User: What is the target?

Model: It is an EF-hand domain-containing protein from Didymodactylos carnosus, or possibly one domain of it.

User: The binder is a nanobody. Where does it sit, given these sequences?

Target: MGVSGEVSQSEMLEINRSFREFDQDKNGYITRDEVKECLKKANVRALDAIVDHTLKEMDHSGDGRVSYAEYLKFMTAVYLGEHSDLKRQ

Starting nanobody: QVKLEESGGGLVQAGGSLRLSCAASGRVMGVIQKGWFRQTPGKERELVAAIFHQSWEQHYADSVKGRFTISRDNAKSTVYLQMNSLKPEDTAVYYCAAQMTMVVPKYWGPGTQVTVSS

The predicted pose of the binder on its target:
Amino acid sequence: MGVSGEVSQSEMLEINRSFREFDQDKNGYITRDEVKECLKKANVRALDAIVDHTLKEMDHSGDGRVSYAEYLKFMTAVYLGEHSDLKRQ
Amino acid sequence: QVKLEESGGGLVQAGGSLRLSCAASGRVMGVIQKGWFRQTPGKERELVAAIFHQSWEQHYADSVKGRFTISRDNAKSTVYLQMNSLKPEDTAVYYCAAQMTMVVPKYWGPGTQVTVSS
């Protein structure tokens, strides 16, 4: 029997908050430049390959940016996977 | 709330090895990836290695490829950095970071000093 579920209300709020943190232009997409700008504000130098891989894992449409729908889908899977890991005990 | 704590740092001669560990004292949720960063005075923190939560794919800075290995414990939220063939230029404070939303960490440890003498 498969596990089906939804993220909690607090998890949904965190997903929305983090998306807004990256989408500073409020155009509904997270771009490579926005990610790099957030890293710069945090005084962190990351590898282009890691940034690109992270975006690629979320960018299902392949258009080089991450829409809210793509981000939501990806983060929902992350939370639900963590819920399933906890229940396997 | 959530605390990360690094261990395993210290003084080592060039060519030596160290293994860093990162333990969490709380449960970190929403993790896309975990990573190790390092910093020398006057410079920004640079990403050394990252491991993706779902795929377990590993990424390394060019300066450490072939020498450092990141790994994680399946049953625990512990991340390791095995550092081999250490060089004086690896001298830095090493930080564990978690909940790397789009590679921007949310949680950091206090850091552990690694010093490599020639």

Model: It covers a largely helical site, with a hydrophobic patch including the target's F22, L39, Y71 and M75, and a loop around V44. Numbering is sequential along each chain, without an antibody scheme. Every structure and binding effect here is computed rather than measured.

User: What does I32V in CDR1 do?

Model: The swap is predicted to strengthen binding and becomes the current lead. Valine packs against the target's F74 and M75, as isoleucine does. The smaller side chain may fit more comfortably, though the contacts alone don't explain the gain.

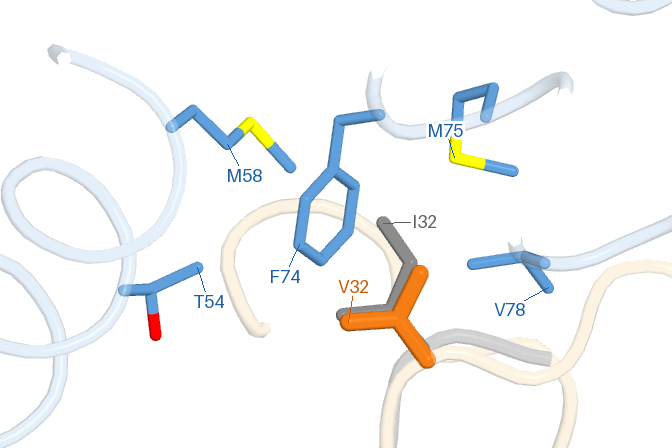
I32V beside F74 and M75, with the old side chain gray, the new one orange and target residues blue. The close-ups each come from a single predicted structure, whose polar contacts are dashed; only those that persist from model to model count as bonds in the text.

User: What about T101V in CDR3?

Model: Predicted binding is essentially unchanged, so the current lead stays. Replacing a hydroxyl with a methyl preserves packing on the target's F22 and Y71. Elsewhere, binder M102 gains contact with target T54, while binder E46 loses its salt bridge to target R45.

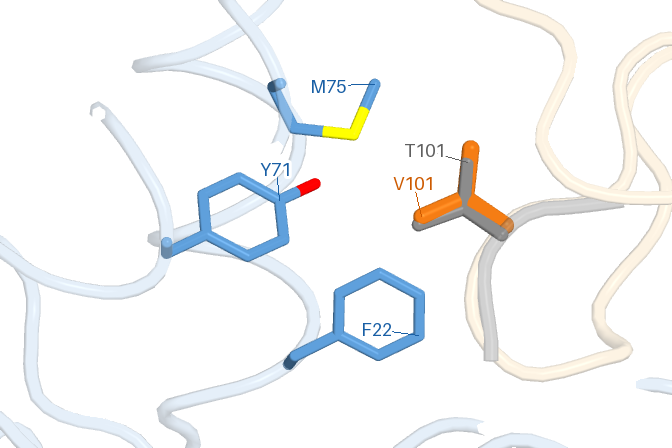
T101V with the target's F22, Y71 and M75.

User: And T101D/K106L, both in CDR3?

Model: The calculation strongly disfavors the pair and finds no reliable pose. Aspartate would bring a charge to where threonine meets the target's F22 and Y71, and leucine cannot keep lysine's salt bridge to target E14. Either could be responsible.

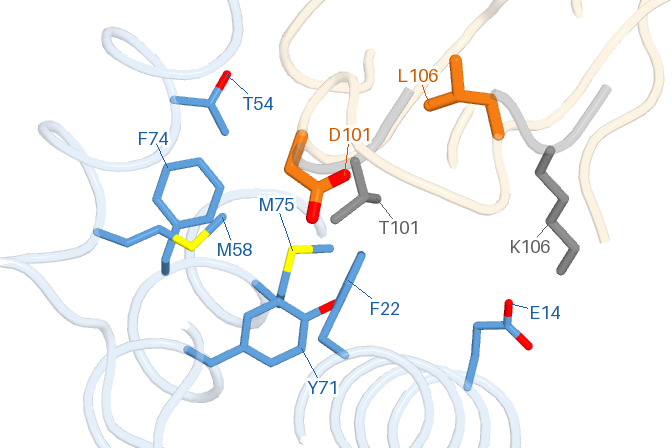
T101D/K106L with the target's E14, F22 and Y71.

User: How does M29V in CDR1 fare?

Model: It is predicted to weaken binding sharply. Methionine lies against the target's Y79, E82 and L86, whereas the variant has no dependable placement. A short, branched valine probably cannot span that surface.

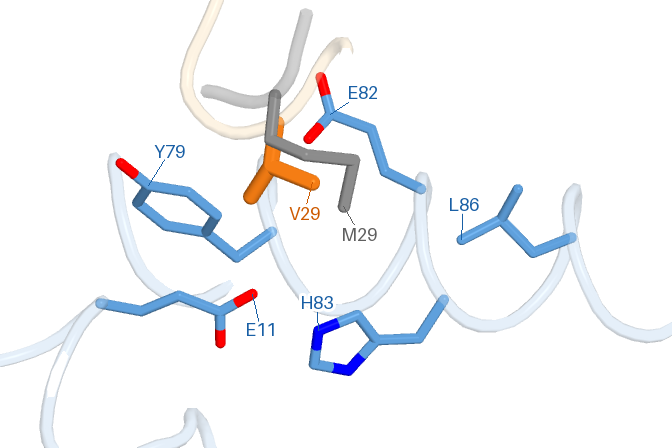
M29V laid onto the earlier design's pose, near the target's Y79, E82 and L86.

User: What happens with M102S in CDR3?

Model: This step is heavily disfavored by the calculation, and the pose becomes uncertain. Methionine reaches among the target's F22, I30, V35, L55, M58 and Y71. Small, polar serine would presumably leave that hydrophobic pocket unfilled.

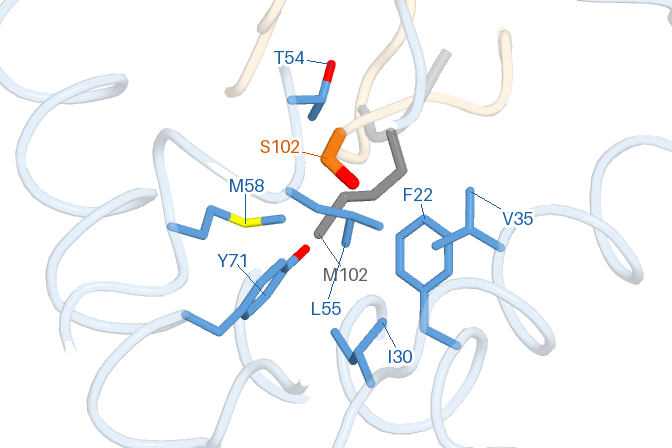
M102S amid the target's F22, I30, V35, L55, M58 and Y71.

User: Suppose G30T in CDR1 is combined with Q99L in CDR3?

Model: Predicted binding weakens greatly, with no credible pose. In the current lead, G30 makes a backbone hydrogen bond to target E82, and Q99 only grazes target Y79. Branched threonine might disturb that backbone, but the swaps cannot be judged separately.

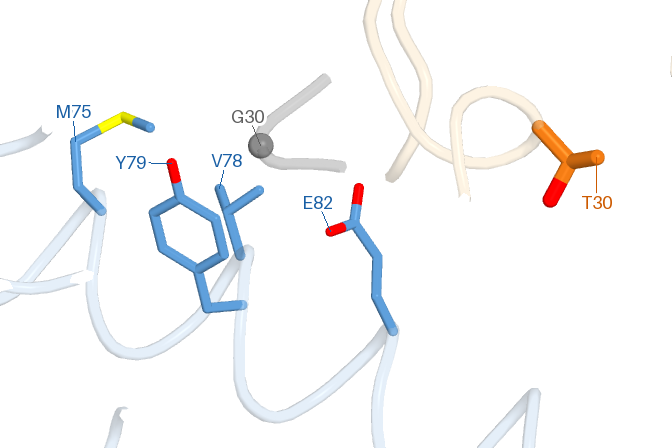
G30T laid onto the earlier design's pose, near the target's V78, Y79 and E82.

User: What does G30K/V32I do to CDR1?

Model: The calculation disfavors it by a wide margin. Lysine only brushes the target's V78 and Y79, and binder positions 30 and 31 both lose their backbone hydrogen bonds to E82. The restored isoleucine meets the target's F74 and V78 instead of F74 and M75. This step undoes an earlier gain, so lysine cannot take all the blame.

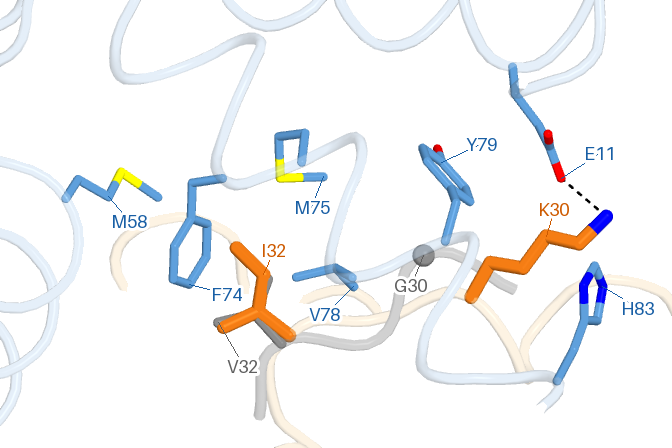
G30K/V32I with the target's F74, M75, V78 and Y79.

User: How about G30Y with V104W in CDR3?

Model: Together they are predicted to weaken binding severely, leaving no trustworthy pose. Tyrosine adds bulk where glycine bonds to target E82, and tryptophan may crowd valine's place against the target's F22, C38 and L39. Their separate costs are unclear.

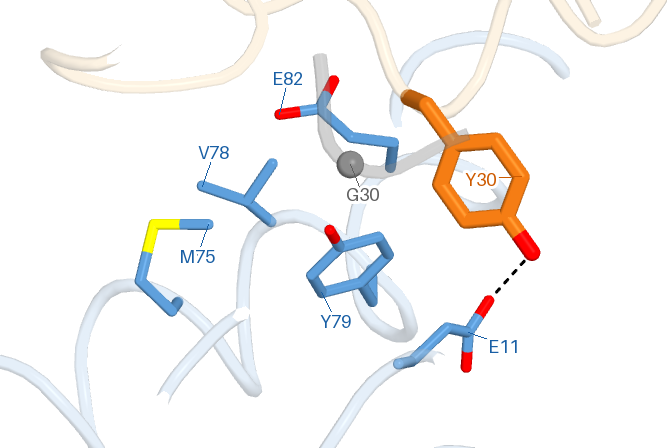
G30Y near the target's V78, Y79 and E82.

User: And H59E in CDR2 together with V104L?

Model: The calculation favors this pair, which joins I32V in the current lead. Glutamate keeps histidine's packing on the target's I50 and H53 and adds a hydrogen bond to H53, a suitable partner for a carboxylate. Leucine retains the target's F22 and L39 but loses C38. Binder T101 also trades target F22 for M75. Either swap could supply the gain.

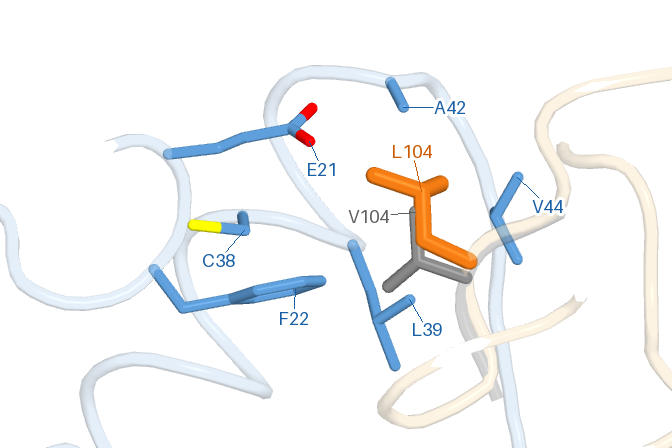
V104L with the target's F22, C38 and L39.

User: What comes of F52W in CDR2 plus T101V?

Model: Binding is predicted to strengthen, and both swaps enter the current lead. Tryptophan lies on the target's H53, T54 and E57, like phenylalanine but with a broader ring. V101 adds target Y71 to threonine's M75 contact, while binder E57 loses its hydrogen bond to target H53. The earlier neutral T101V result points toward tryptophan, but valine's surroundings have since changed, so credit is uncertain.

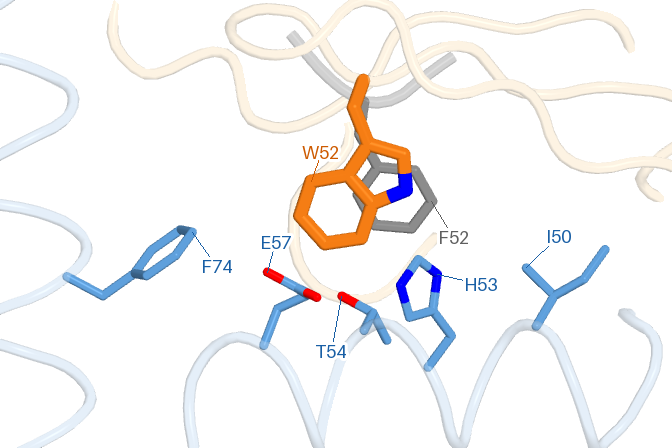
F52W with the target's H53, T54 and E57.

User: What about G30Y/V31H in CDR1?

Model: This step is disfavored by the calculation. Tyrosine rests on target D85 and histidine on G81 and E82, replacing the backbone hydrogen bonds to E82. Binder V32 moves from the target's F74 and M75 to V78, and M29 loses target L86, suggesting that the larger residues displace the loop.

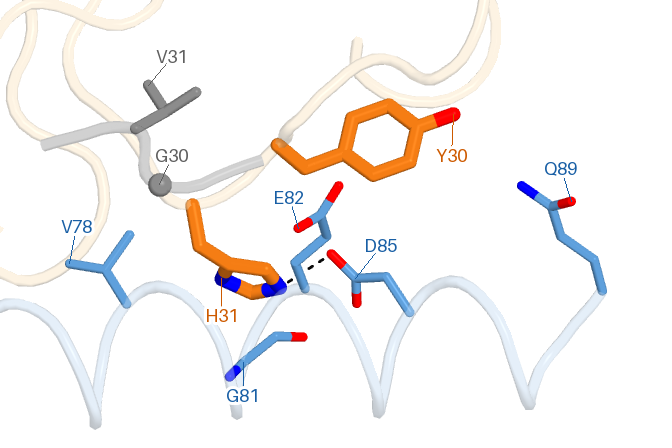
G30Y/V31H with the old binder laid onto the new pose, near the target's G81, E82 and D85.

User: How does V103A/L104I in CDR3 turn out?

Model: It is predicted to weaken binding. Valine packs on target L39, which alanine scarcely reaches. Isoleucine keeps leucine's contacts with the target's F22 and L39 and adds C38, while binder V101 loses target Y71. Reduced hydrophobic filling at 103 is a plausible cause, though it is not isolated.

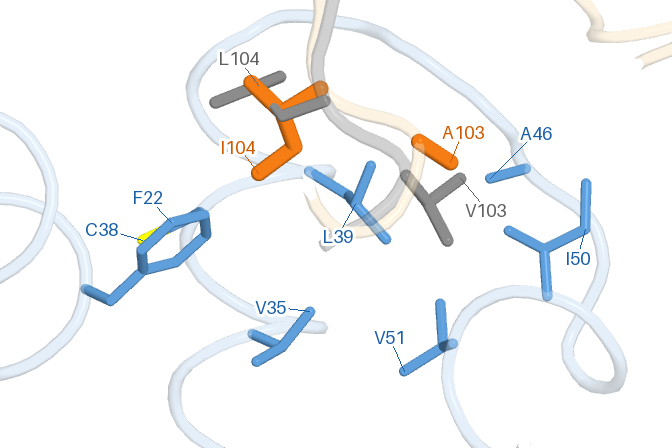
V103A/L104I with the target's F22, C38 and L39.

User: And V28I in CDR1 with E59F?

Model: The calculation disfavors the combination. Binder position 28 hardly meets target E82 with either side chain. Phenylalanine packs on the target's A49, I50 and H53 but cannot make glutamate's hydrogen bond to H53. That loss may matter, although binder E57 regains its own bond there.

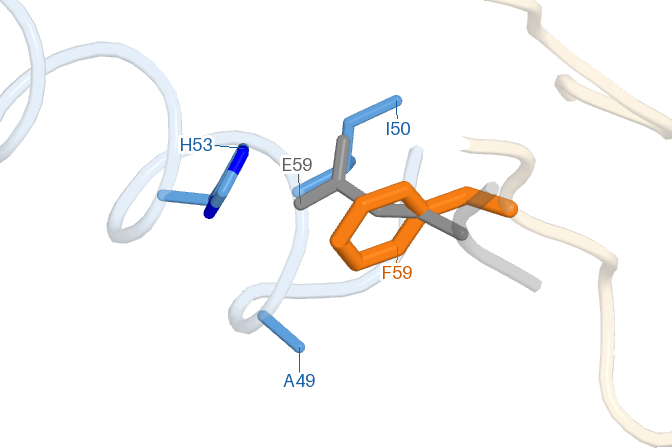
E59F with the target's A49, I50 and H53.

User: What does G30Y do alone?

Model: Predicted binding weakens. Tyrosine only skims target E82, and glycine's backbone hydrogen bond is gone. Binder R27 and M29 both lose target L86, despite a new hydrogen bond from binder H53 to target D85. Glycine's small size or flexibility probably helps seat CDR1.

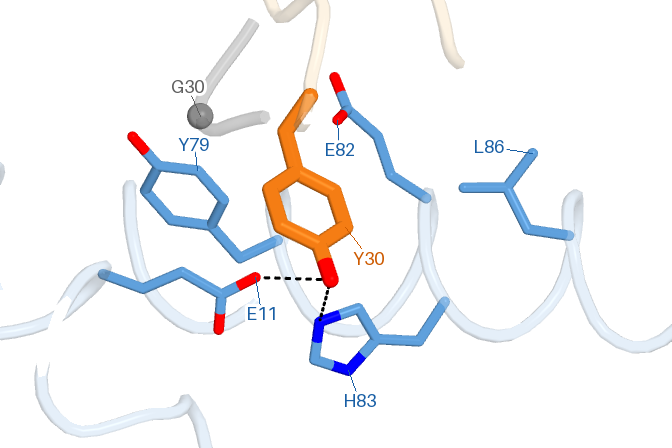
G30Y with the old binder laid onto the new pose, near the target's E82 and L86.

User: What about Q33D in CDR1 with W52N?

Model: The pair is strongly disfavored by the calculation, and the nanobody adopts a different pose. Tryptophan's packing on the target's H53, T54 and E57 gives way to an asparagine hydrogen bond with the backbone of target A46. Position 33 exchanges slight contact with target T54 for slight contact with A46. Losing the aromatic surface may unseat the binder, but the added charge could contribute.

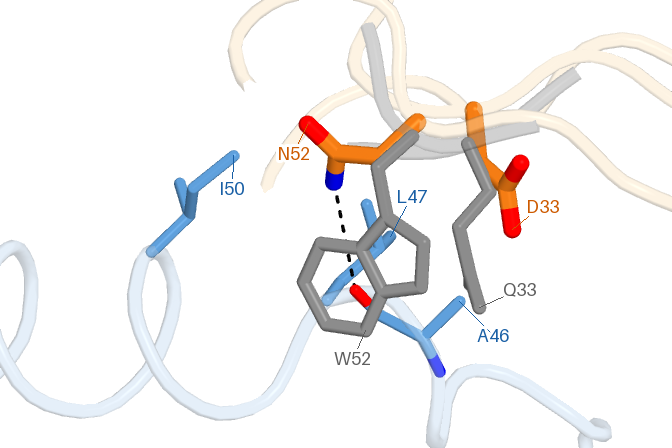
Q33D/W52N with the old binder laid onto the new pose, near the target's A46, L47 and I50.

User: And G30K/V31T in CDR1?

Model: These swaps are predicted to weaken binding. Both positions keep their backbone hydrogen bonds to target E82, and threonine adds bonds to E82 and the backbone of V78. However, binder V32 leaves the target's F74 and M75 for V78, and M29 loses target L86. The new polar contacts apparently do not repay the lost packing.

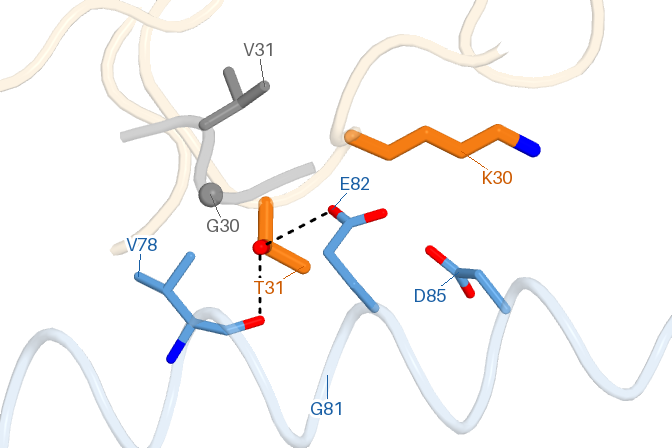
G30K/V31T with the old binder laid onto the new pose, near the target's V78, G81 and E82.

User: Which design comes out best overall?

Model: The calculation favors I32V/F52W/H59E/T101V/V104L, by a large margin over the start. Its predicted interface is moderately confident.

Final nanobody: QVKLEESGGGLVQAGGSLRLSCAASGRVMGVVQKGWFRQTPGKERELVAAIWHQSWEQEYADSVKGRFTISRDNAKSTVYLQMNSLKPEDTAVYYCAAQMVMVLPKYWGPGTQVTVSS

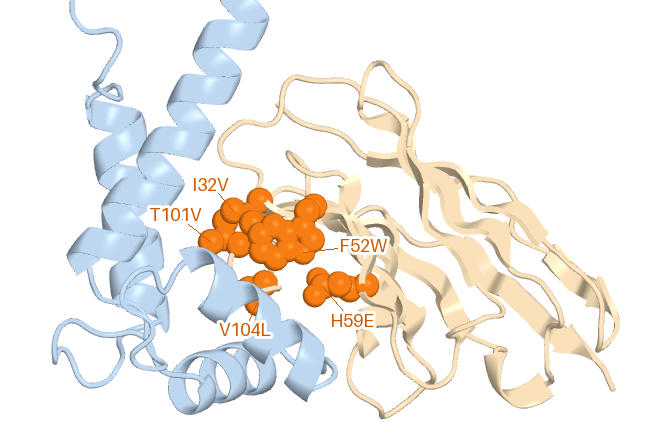
The whole final complex, with the target pale blue, the binder pale orange and side chains that differ from the start as orange spheres.

User: What does this target want from a binder?

Model: The predictions favor a hydrophobic CDR3, with long M102 in the pocket lined by the target's F22, L55 and M58, flanked by aliphatic V101, V103 and L104. Binder K106 pairs with target E14.

In CDR1, they favor methionine's reach at 29, glycine at 30, V31 holding its backbone against target E82, and compact valine at 32 against the target's F74 and M75. In CDR2, the preferred combination is a broad aromatic at 52 and a hydrogen-bonding glutamate at 59, both against target H53. Framework residues 44 to 47 hold the target loop around R45 through backbone bonds and salt bridges, though no step varies them.

The predictions argue against shortening M29 or M102 and against enlarging G30. With less certainty, because those swaps come in pairs, they also discourage charge at 101, tryptophan at 104, and small side chains at 52 or 103.